A minibinder for the oxygen regulatory protein NreC

The target is the oxygen regulatory protein NreC from Alphaproteobacteria, or possibly one domain of it.

Target sequence: MSEALLAHYLAHPGRSSELDLLTGREREVVQLIAEGQSSKKVSETLAISLKTVETHRASAMHKLGLSTTAALVRYAVRNKLIEP

Starting binder sequence: SGEKAREIRDLLREGLSVEEALARFRQFVRDNGDDFEDAVQIAKALIDALDAEGMSPDDPRYEDILMQIMALVDRADEAAAAQ

Here is the predicted structure of the unmutated complex.
Amino acid sequence: MSEALLAHYLAHPGRSSELDLLTGREREVVQLIAEGQSSKKVSETLAISLKTVETHRASAMHKLGLSTTAALVRYAVRNKLIEP
Amino acid sequence: SGEKAREIRDLLREGLSVEEALARFRQFVRDNGDDFEDAVQIAKALIDALDAEGMSPDDPRYEDILMQIMALVDRADEAAAAQ
Repeated sequence: MSEALLAHYLAHPGRSSELDLLTGREREVVQLIAEGQSSKKVSETLAISLKTVETHRASAMHKLGLSTTAALVRYAVRNKLIEP
Repeated sequence: SGEKAREIRDLLREGLSVEEALARFRQFVRDNGDDFEDAVQIAKALIDALDAEGMSPDDPRYEDILMQIMALVDRADEAAAAQ
């Protein structure tokens, strides 16, 4: 076990706790987008309107301090958000 | 599908440079811009490969390549939302 690797991974300590700011719906939306579902596909997967998906996405991105979908994807890659 | 992303991952493993893979990604978005799923998977592969090259995150080439990847993901998202 490497303390240096753990410290590096925890260099962004607020990222895991930032997920606690998301509602359950917001978290579901973020996870599906990070898996490559467009907002339209997410609306089908969750059986909610596209407008509702966009609202949840916008709220989640605001809470995470992210301004674009690409930034969300980058965030997910670096933080392994897709894990169950 | 993820077929294009798998192809690019295999090429990167076989020695294709990140810059060459980025050029292929740009063409993919031009030809298939509403395929957000594959765009995300390709972007993930490119970011992983870029990080594996050992470049400092402060290297201007790192930032330039990353910004191009991000712009292509945003382009694909906009195209998918328009459909």

All structures and effects described here come from a structure prediction model, not from measurement, and real binding may differ.

The first variant carries K44A, in the binder's third helix, and the swap is expected to enhance affinity. The original Lys44 donates a hydrogen bond to the backbone of the target's Ala34 and lies against its Val77. Alanine gives up both interactions and instead touches Pro84, the final residue of the target chain. Elsewhere, the binder's Asp48 also reaches Pro84 and its Val73 meets the target's Thr69, while its Phe36 loses touch with the target's Ile33. A plausible reading is that removing the long side chain lets the end of the target settle against the helix, which is worth more than the hydrogen bond. This variant becomes the incumbent, the best design so far and the basis for the next swap.

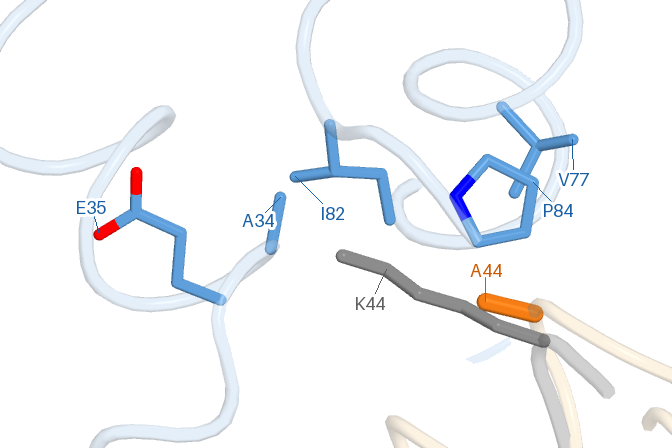
The K44A site with the target's Ala34, Val77 and Pro84; the old side chain is gray, the new one orange and the target's residues blue. Each close-up shows one of several predicted models, with close polar atoms joined by dashes; the text goes by what most predictions agree on, which may be fewer bonds.

I47F, one turn further along the same helix, has a strongly positive predicted effect. The binder's Ile47 rests on the target's Arg74 and Val77, whereas phenylalanine lies across the target's Val73 and Arg74. Although arginine is charged at its tip, its stem is hydrocarbon, and together with a neighboring valine it can offer a largely nonpolar surface. The broad, flat ring probably covers that surface better than a branched chain does. Phe47 joins Ala44 in the incumbent.

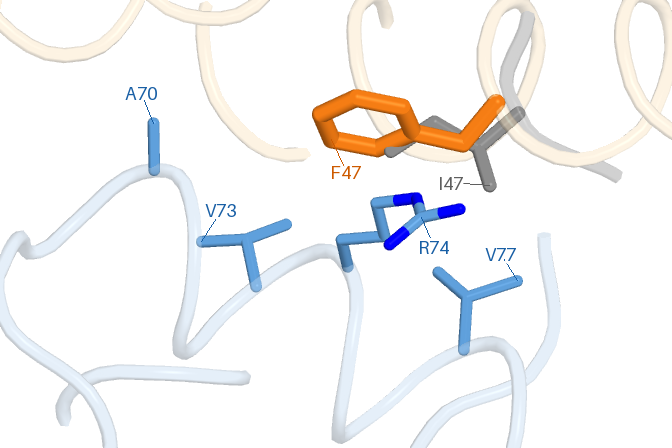
I47F shown with the target's Ala70, Val73, Arg74 and Val77.

With A44N, the binder is much less likely to bind, by the model. Asparagine touches the target's Val77 in place of Pro84, and the gains of the earlier swaps partly unravel: the binder's Asp48 leaves Pro84, its Phe47 leaves the target's Val73, and its own Val73 leaves Thr69. A new hydrogen bond from the binder's Asp74 to the backbone of the target's Thr69 does not compensate. The larger, polar side chain seems to shift the whole fit, and Ala44 stays.

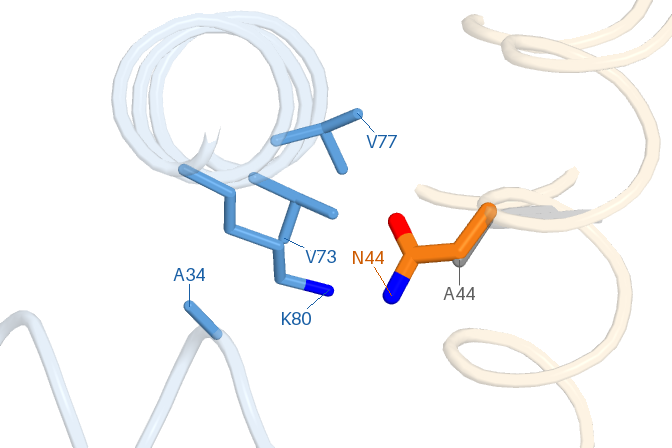
A44N near the target's Ala34, Val73 and Val77, with the earlier binder overlaid on the new pose.

F47M is predicted to be strongly deleterious. Methionine still reaches the target's Arg74 but not its Val73, and an added contact between the binder's Asp74 and the target's Ala70 is no substitute. Methionine is hydrophobic, but it is also slender and flexible, so the position appears to need shape as well as nonpolar character. The incumbent keeps its phenylalanine.

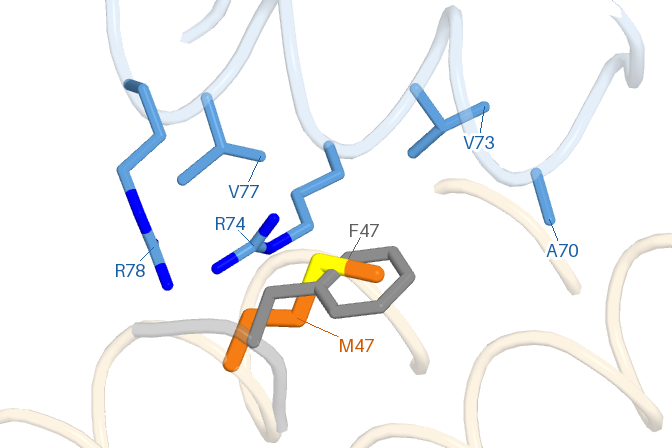
Position 47 in the F47M swap, beside the target's Val73, Arg74 and Val77.

The swap A44V is expected to reduce affinity sharply. Where Ala44 sits against the target's Pro84, the valine variant yields no reliable model of the complex, so there are no new contacts to compare. Valine branches right next to the backbone, which may crowd a close approach, and it is also less favorable in a helix than alanine. The swap is dropped.

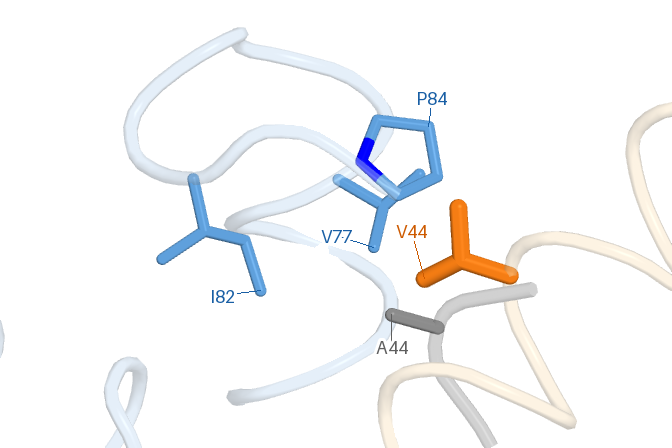
A44V superimposed on the earlier pose, with the target's Val77, Ile82 and Pro84.

For A44L, the predicted effect is likewise strongly negative. The model cannot place this binder with confidence, and nothing dependable replaces the contact between Ala44 and the target's Pro84. Leucine is comfortable in helices, so its result points toward a shortage of room more than toward helix stability. Alanine is retained.

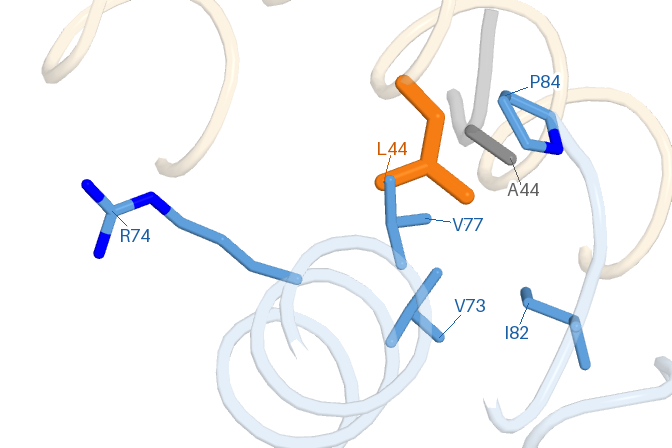
The A44L variant set on the earlier pose, among the target's Val73, Val77, Ile82 and Pro84.

F36T, near the beginning of the binder's third helix, makes binding far less likely, by the model. In the incumbent, Phe36 spreads over the target's loop of Gly36, Gln37 and Ser38 and also touches Thr69. With threonine, the binding arrangement becomes uncertain. A short, partly polar side chain presumably cannot bridge these two segments of the target as the ring does, and Phe36 remains.

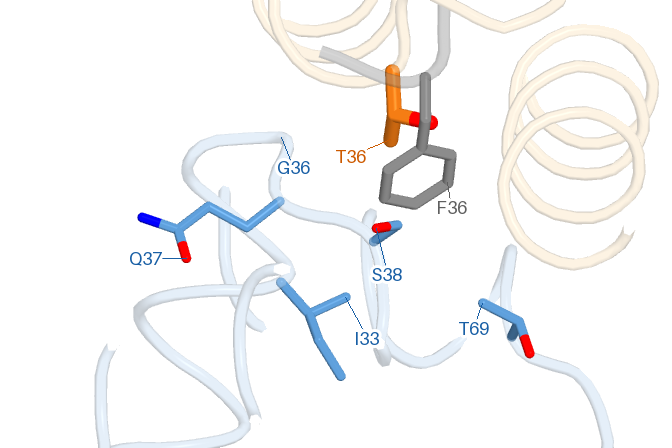
F36T facing the target's Ile33, Gly36, Gln37, Ser38 and Thr69.

Q83R, at the binder's C-terminus, is predicted to be neutral. Gln83 only grazes the target's Lys40, and arginine forms no lasting contact with the target. An exposed chain end can often accept a different side chain, even a charged one, with little consequence. Since nothing is gained, the incumbent is unchanged.

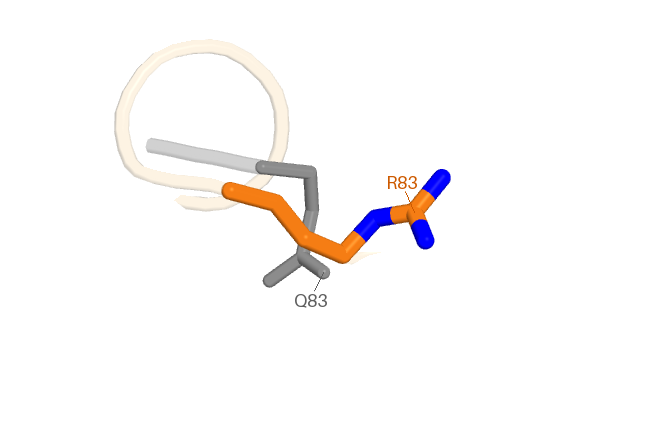
The Q83R site, with no target residue near enough to be drawn.

A large loss of affinity is expected from L66S, in the binder's fourth helix. Leu66 leans on the target's Arg74, the same residue that the binder's Phe47 touches from the third helix. The serine variant has no trustworthy bound structure. Shrinking leucine to a small polar group probably removes nonpolar cover from the arginine's stem, and it may also weaken the packing between the binder's own helices. Leu66 is kept.

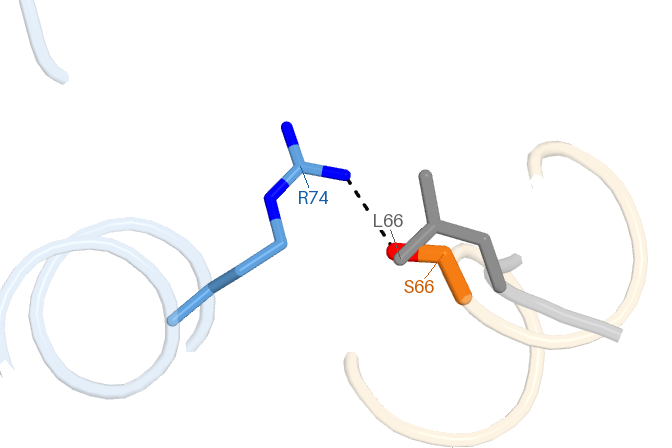
L66S next to the target's Arg74.

The predicted effect of F47L is strongly negative. Like methionine, leucine holds on to the target's Arg74 and misses its Val73, while the binder's Asp74 picks up a contact with Ala70. The binder's Val73 also parts from the target's Thr69. Isoleucine, methionine and leucine all fall well short of phenylalanine in the model, which suggests that an aliphatic chain cannot match the reach of the ring. The incumbent stands.

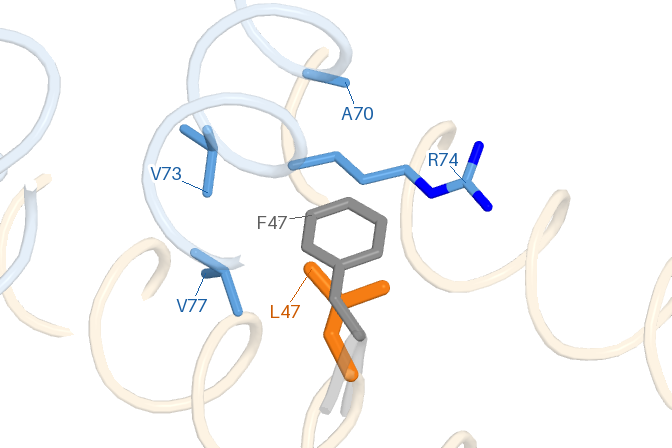
A close view of F47L with the target's Ala70, Val73 and Arg74.

F36G is predicted to be highly deleterious. Glycine removes the side chain that covers the target's Gly36 to Ser38 loop and Thr69, and the model finds no convincing way to dock the variant. Glycine can also loosen a helix, but the similar result with threonine makes loss of the ring the simpler explanation. The swap is not adopted.

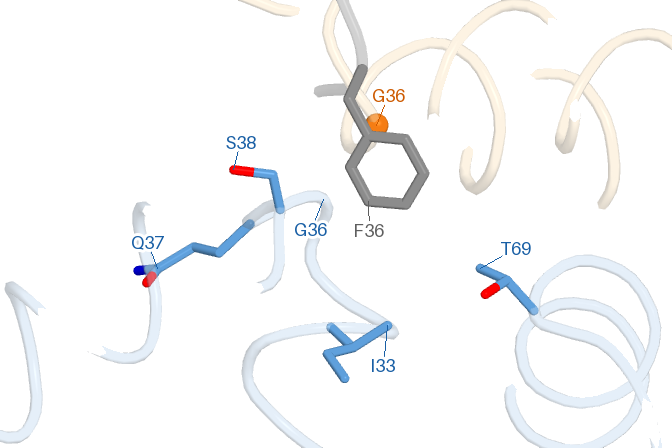
F36G laid onto the earlier pose, opposite the target's Gly36, Gln37, Ser38 and Thr69.

The F47Y variant is much less likely to bind, by the model, even though it adds only a hydroxyl group. Tyrosine touches the target's Arg74 and Val77 instead of Val73 and Arg74, and the binder's Ala44 loses its contact with Pro84. The hydroxyl lengthens the side chain and is costly to bury without a hydrogen-bonding partner, so it may push the ring out of position. Aromatic character alone does not seem to be enough, and Phe47 stays.

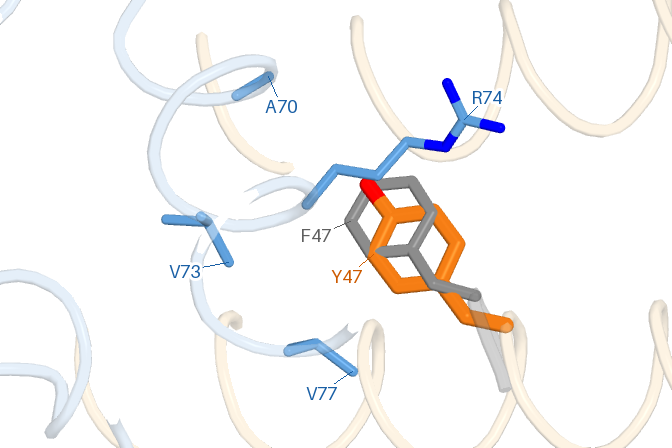
F47Y alongside the target's Val73, Arg74 and Val77.

F47H is also expected to reduce affinity greatly. In place of phenylalanine's fit against the target's Val73 and Arg74, the model gives only an uncertain placement of the binder. Histidine is flat, but smaller and far more polar. Taken with tyrosine, it suggests that the site prefers a wholly nonpolar ring, which the incumbent retains.

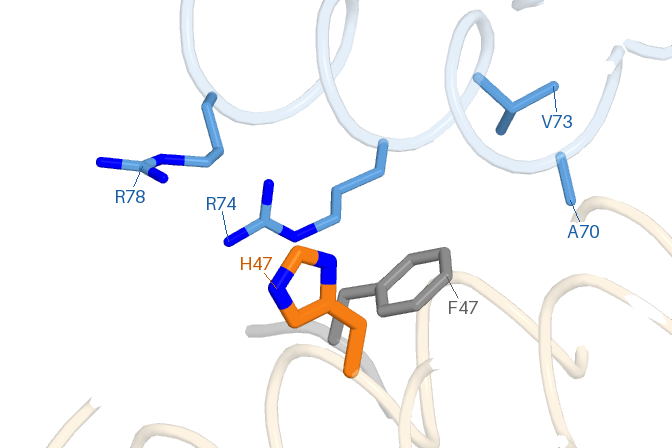
The F47H swap near the target's Ala70, Val73, Arg74 and Arg78.

D74N, in the binder's fourth helix, leaves the predicted affinity about where it was. Asp74 forms a hydrogen bond with the backbone of the target's Ala70, and asparagine preserves that bond while also touching Thr68. The two side chains are similar in size, and each has an oxygen able to accept a hydrogen bond from a backbone amide. The negative charge therefore appears dispensable. With no clear advantage to the swap, Asp74 is carried forward.

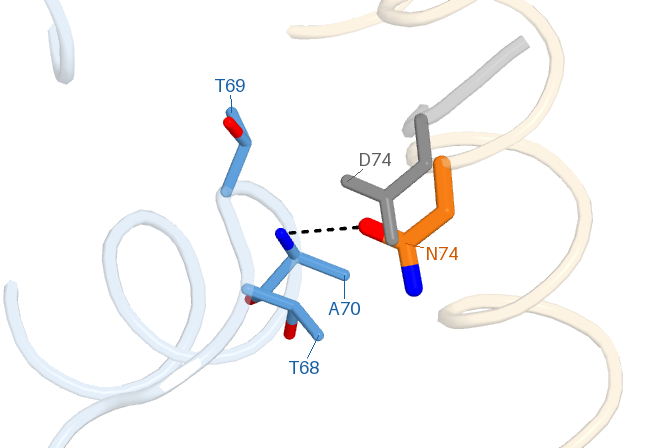
D74N with the target's Thr68, Thr69 and Ala70.

For A44F, the model predicts a strongly deleterious effect. The contact of Ala44 with the target's Pro84 gives way to a complex that cannot be confidently modelled. Phenylalanine suits position 47, but one turn away it probably finds too little space, as asparagine, valine and leucine seem to. The original lysine may be accommodated because its unbranched chain can bend aside. Ala44 remains in the incumbent.

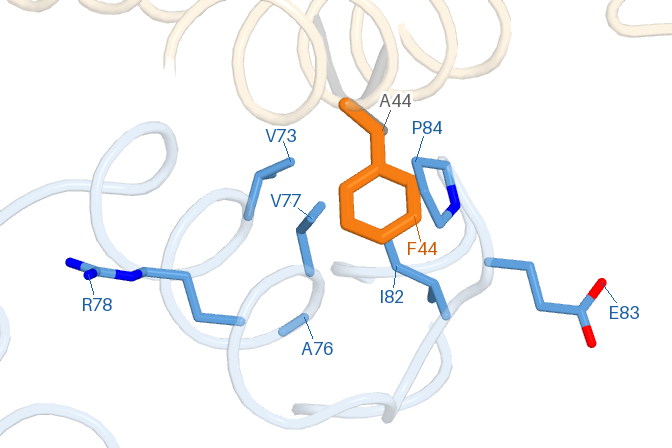
A44F overlaid on the earlier pose, with the target's Val73, Val77, Ile82 and Pro84 among the residues drawn.

V73W, in the binder's fourth helix, has a large negative predicted effect. The binder's Val73 fits against the target's Thr69 and Ala70, and with tryptophan no dependable bound arrangement emerges. The two chains probably lie too close here to admit a bulky double ring. Valine is kept.

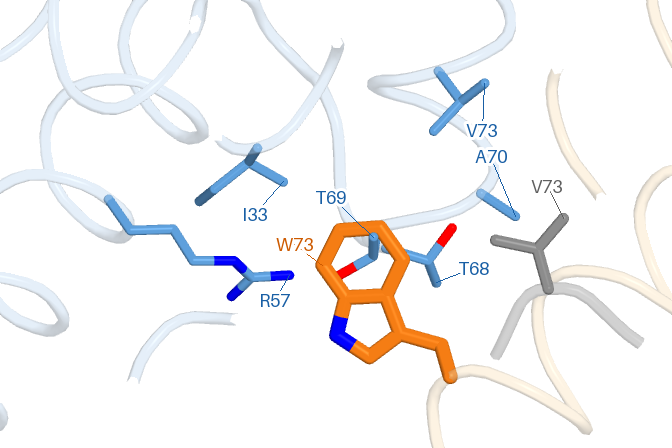
V73W placed on the earlier pose, near the target's Ile33, Arg57, Thr69 and Ala70.

D48V, in the binder's third helix, is predicted to be beneficial. Both aspartate and valine touch the target's Pro84, so the contacts alone do not explain the gain. Chemistry offers a possible reason: valine presents a nonpolar surface to the proline ring, whereas aspartate puts a charge against it. If the target chain really ends at Pro84, the swap may also relieve repulsion from the terminal carboxylate. Val48 enters the incumbent alongside Ala44 and Phe47.

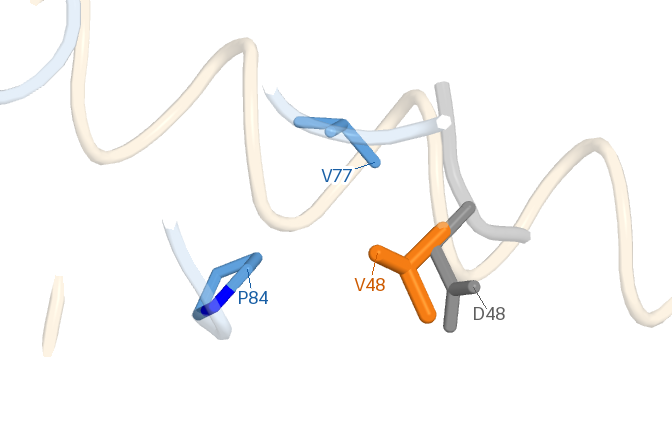
D48V beside the target's Val77 and Pro84.

With D74L, affinity is expected to fall steeply. In the current incumbent, Asp74 touches the target's Thr68 and hydrogen-bonds to the backbone of Ala70, whereas leucine makes no stable contact with the target. The disturbance spreads, as the binder's Phe36 loses the target's Ile33 and Ser38, and its Val73 loses Thr69. Because asparagine is tolerated and leucine is not, the position likely needs a hydrogen bond acceptor. The aspartate stays.

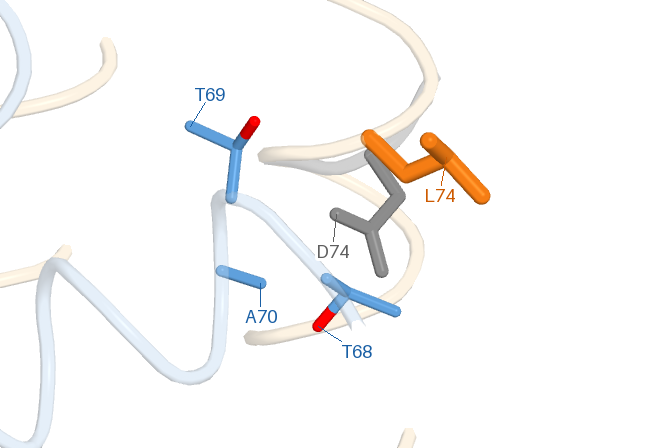
The D74L swap at the target's Thr68, Thr69 and Ala70.

V40M, in the binder's third helix, makes the design less likely to bind, by the model. Val40 touches both Gly36 and Val73 of the target, while methionine keeps only Gly36. A hydrogen bond appears between the binder's Tyr62 and the target's Arg78, but it does not offset the change. Compact valine seems to fill the space between the target's loop and helix better than a longer, flexible chain, and it is retained.

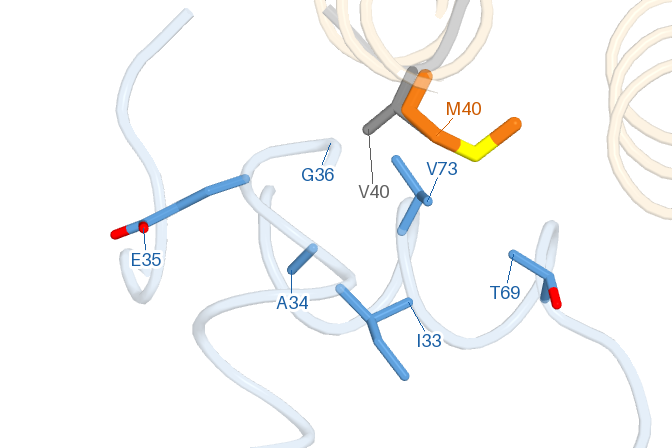
V40M with the target's Ile33, Gly36, Thr69 and Val73.

The best design overall is K44A+I47F+D48V. It has a confidently modelled interface and is predicted to be far more likely to bind than the starting design.

Final binder sequence: SGEKAREIRDLLREGLSVEEALARFRQFVRDNGDDFEDAVQIAAALFVALDAEGMSPDDPRYEDILMQIMALVDRADEAAAAQ

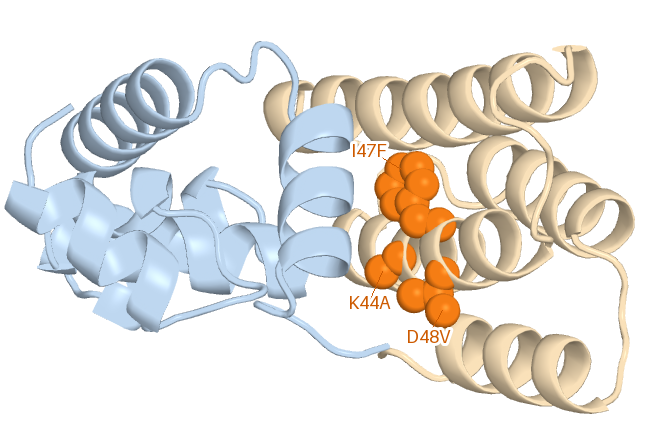
The whole final complex, with the target in pale blue, the binder in pale orange and the side chains that differ from the start as orange spheres.

The predictions favor a binder whose third and fourth helices lay closely fitted nonpolar side chains on this target. Phenylalanine is preferred at binder position 36, where it covers the target's Ile33, Gly36 to Ser38 loop and Thr69. It is also preferred at 47, where in the final design it spans the target's Val73, Arg74 and Val77, with the binder's Leu66 supporting the contact at Arg74. Around these residues the model favors compact groups: valine at binder positions 40 and 73, and alanine at 44 with valine at 48 against the target's Pro84.

Binder position 74 appears to need a small hydrogen bond acceptor, aspartate or asparagine, for the backbone of the target's Ala70, while position 83 seems to matter little. The final model also has salt bridges from the binder's Asp77 and Asp51 to the target's Arg57 and Arg78, respectively, hydrogen bonds from its Glu37 and Tyr62 to the target's Gly36 and Arg74, and its Met70 against the target's Ala70 and Ala71, although no swap tests their worth. The changes the predictions disfavor are shrinking binder positions 36 or 66, putting aliphatic chains or polar rings at 47, adding bulk at 40, 44 or 73, and replacing the acceptor at 74 with a hydrophobic side chain.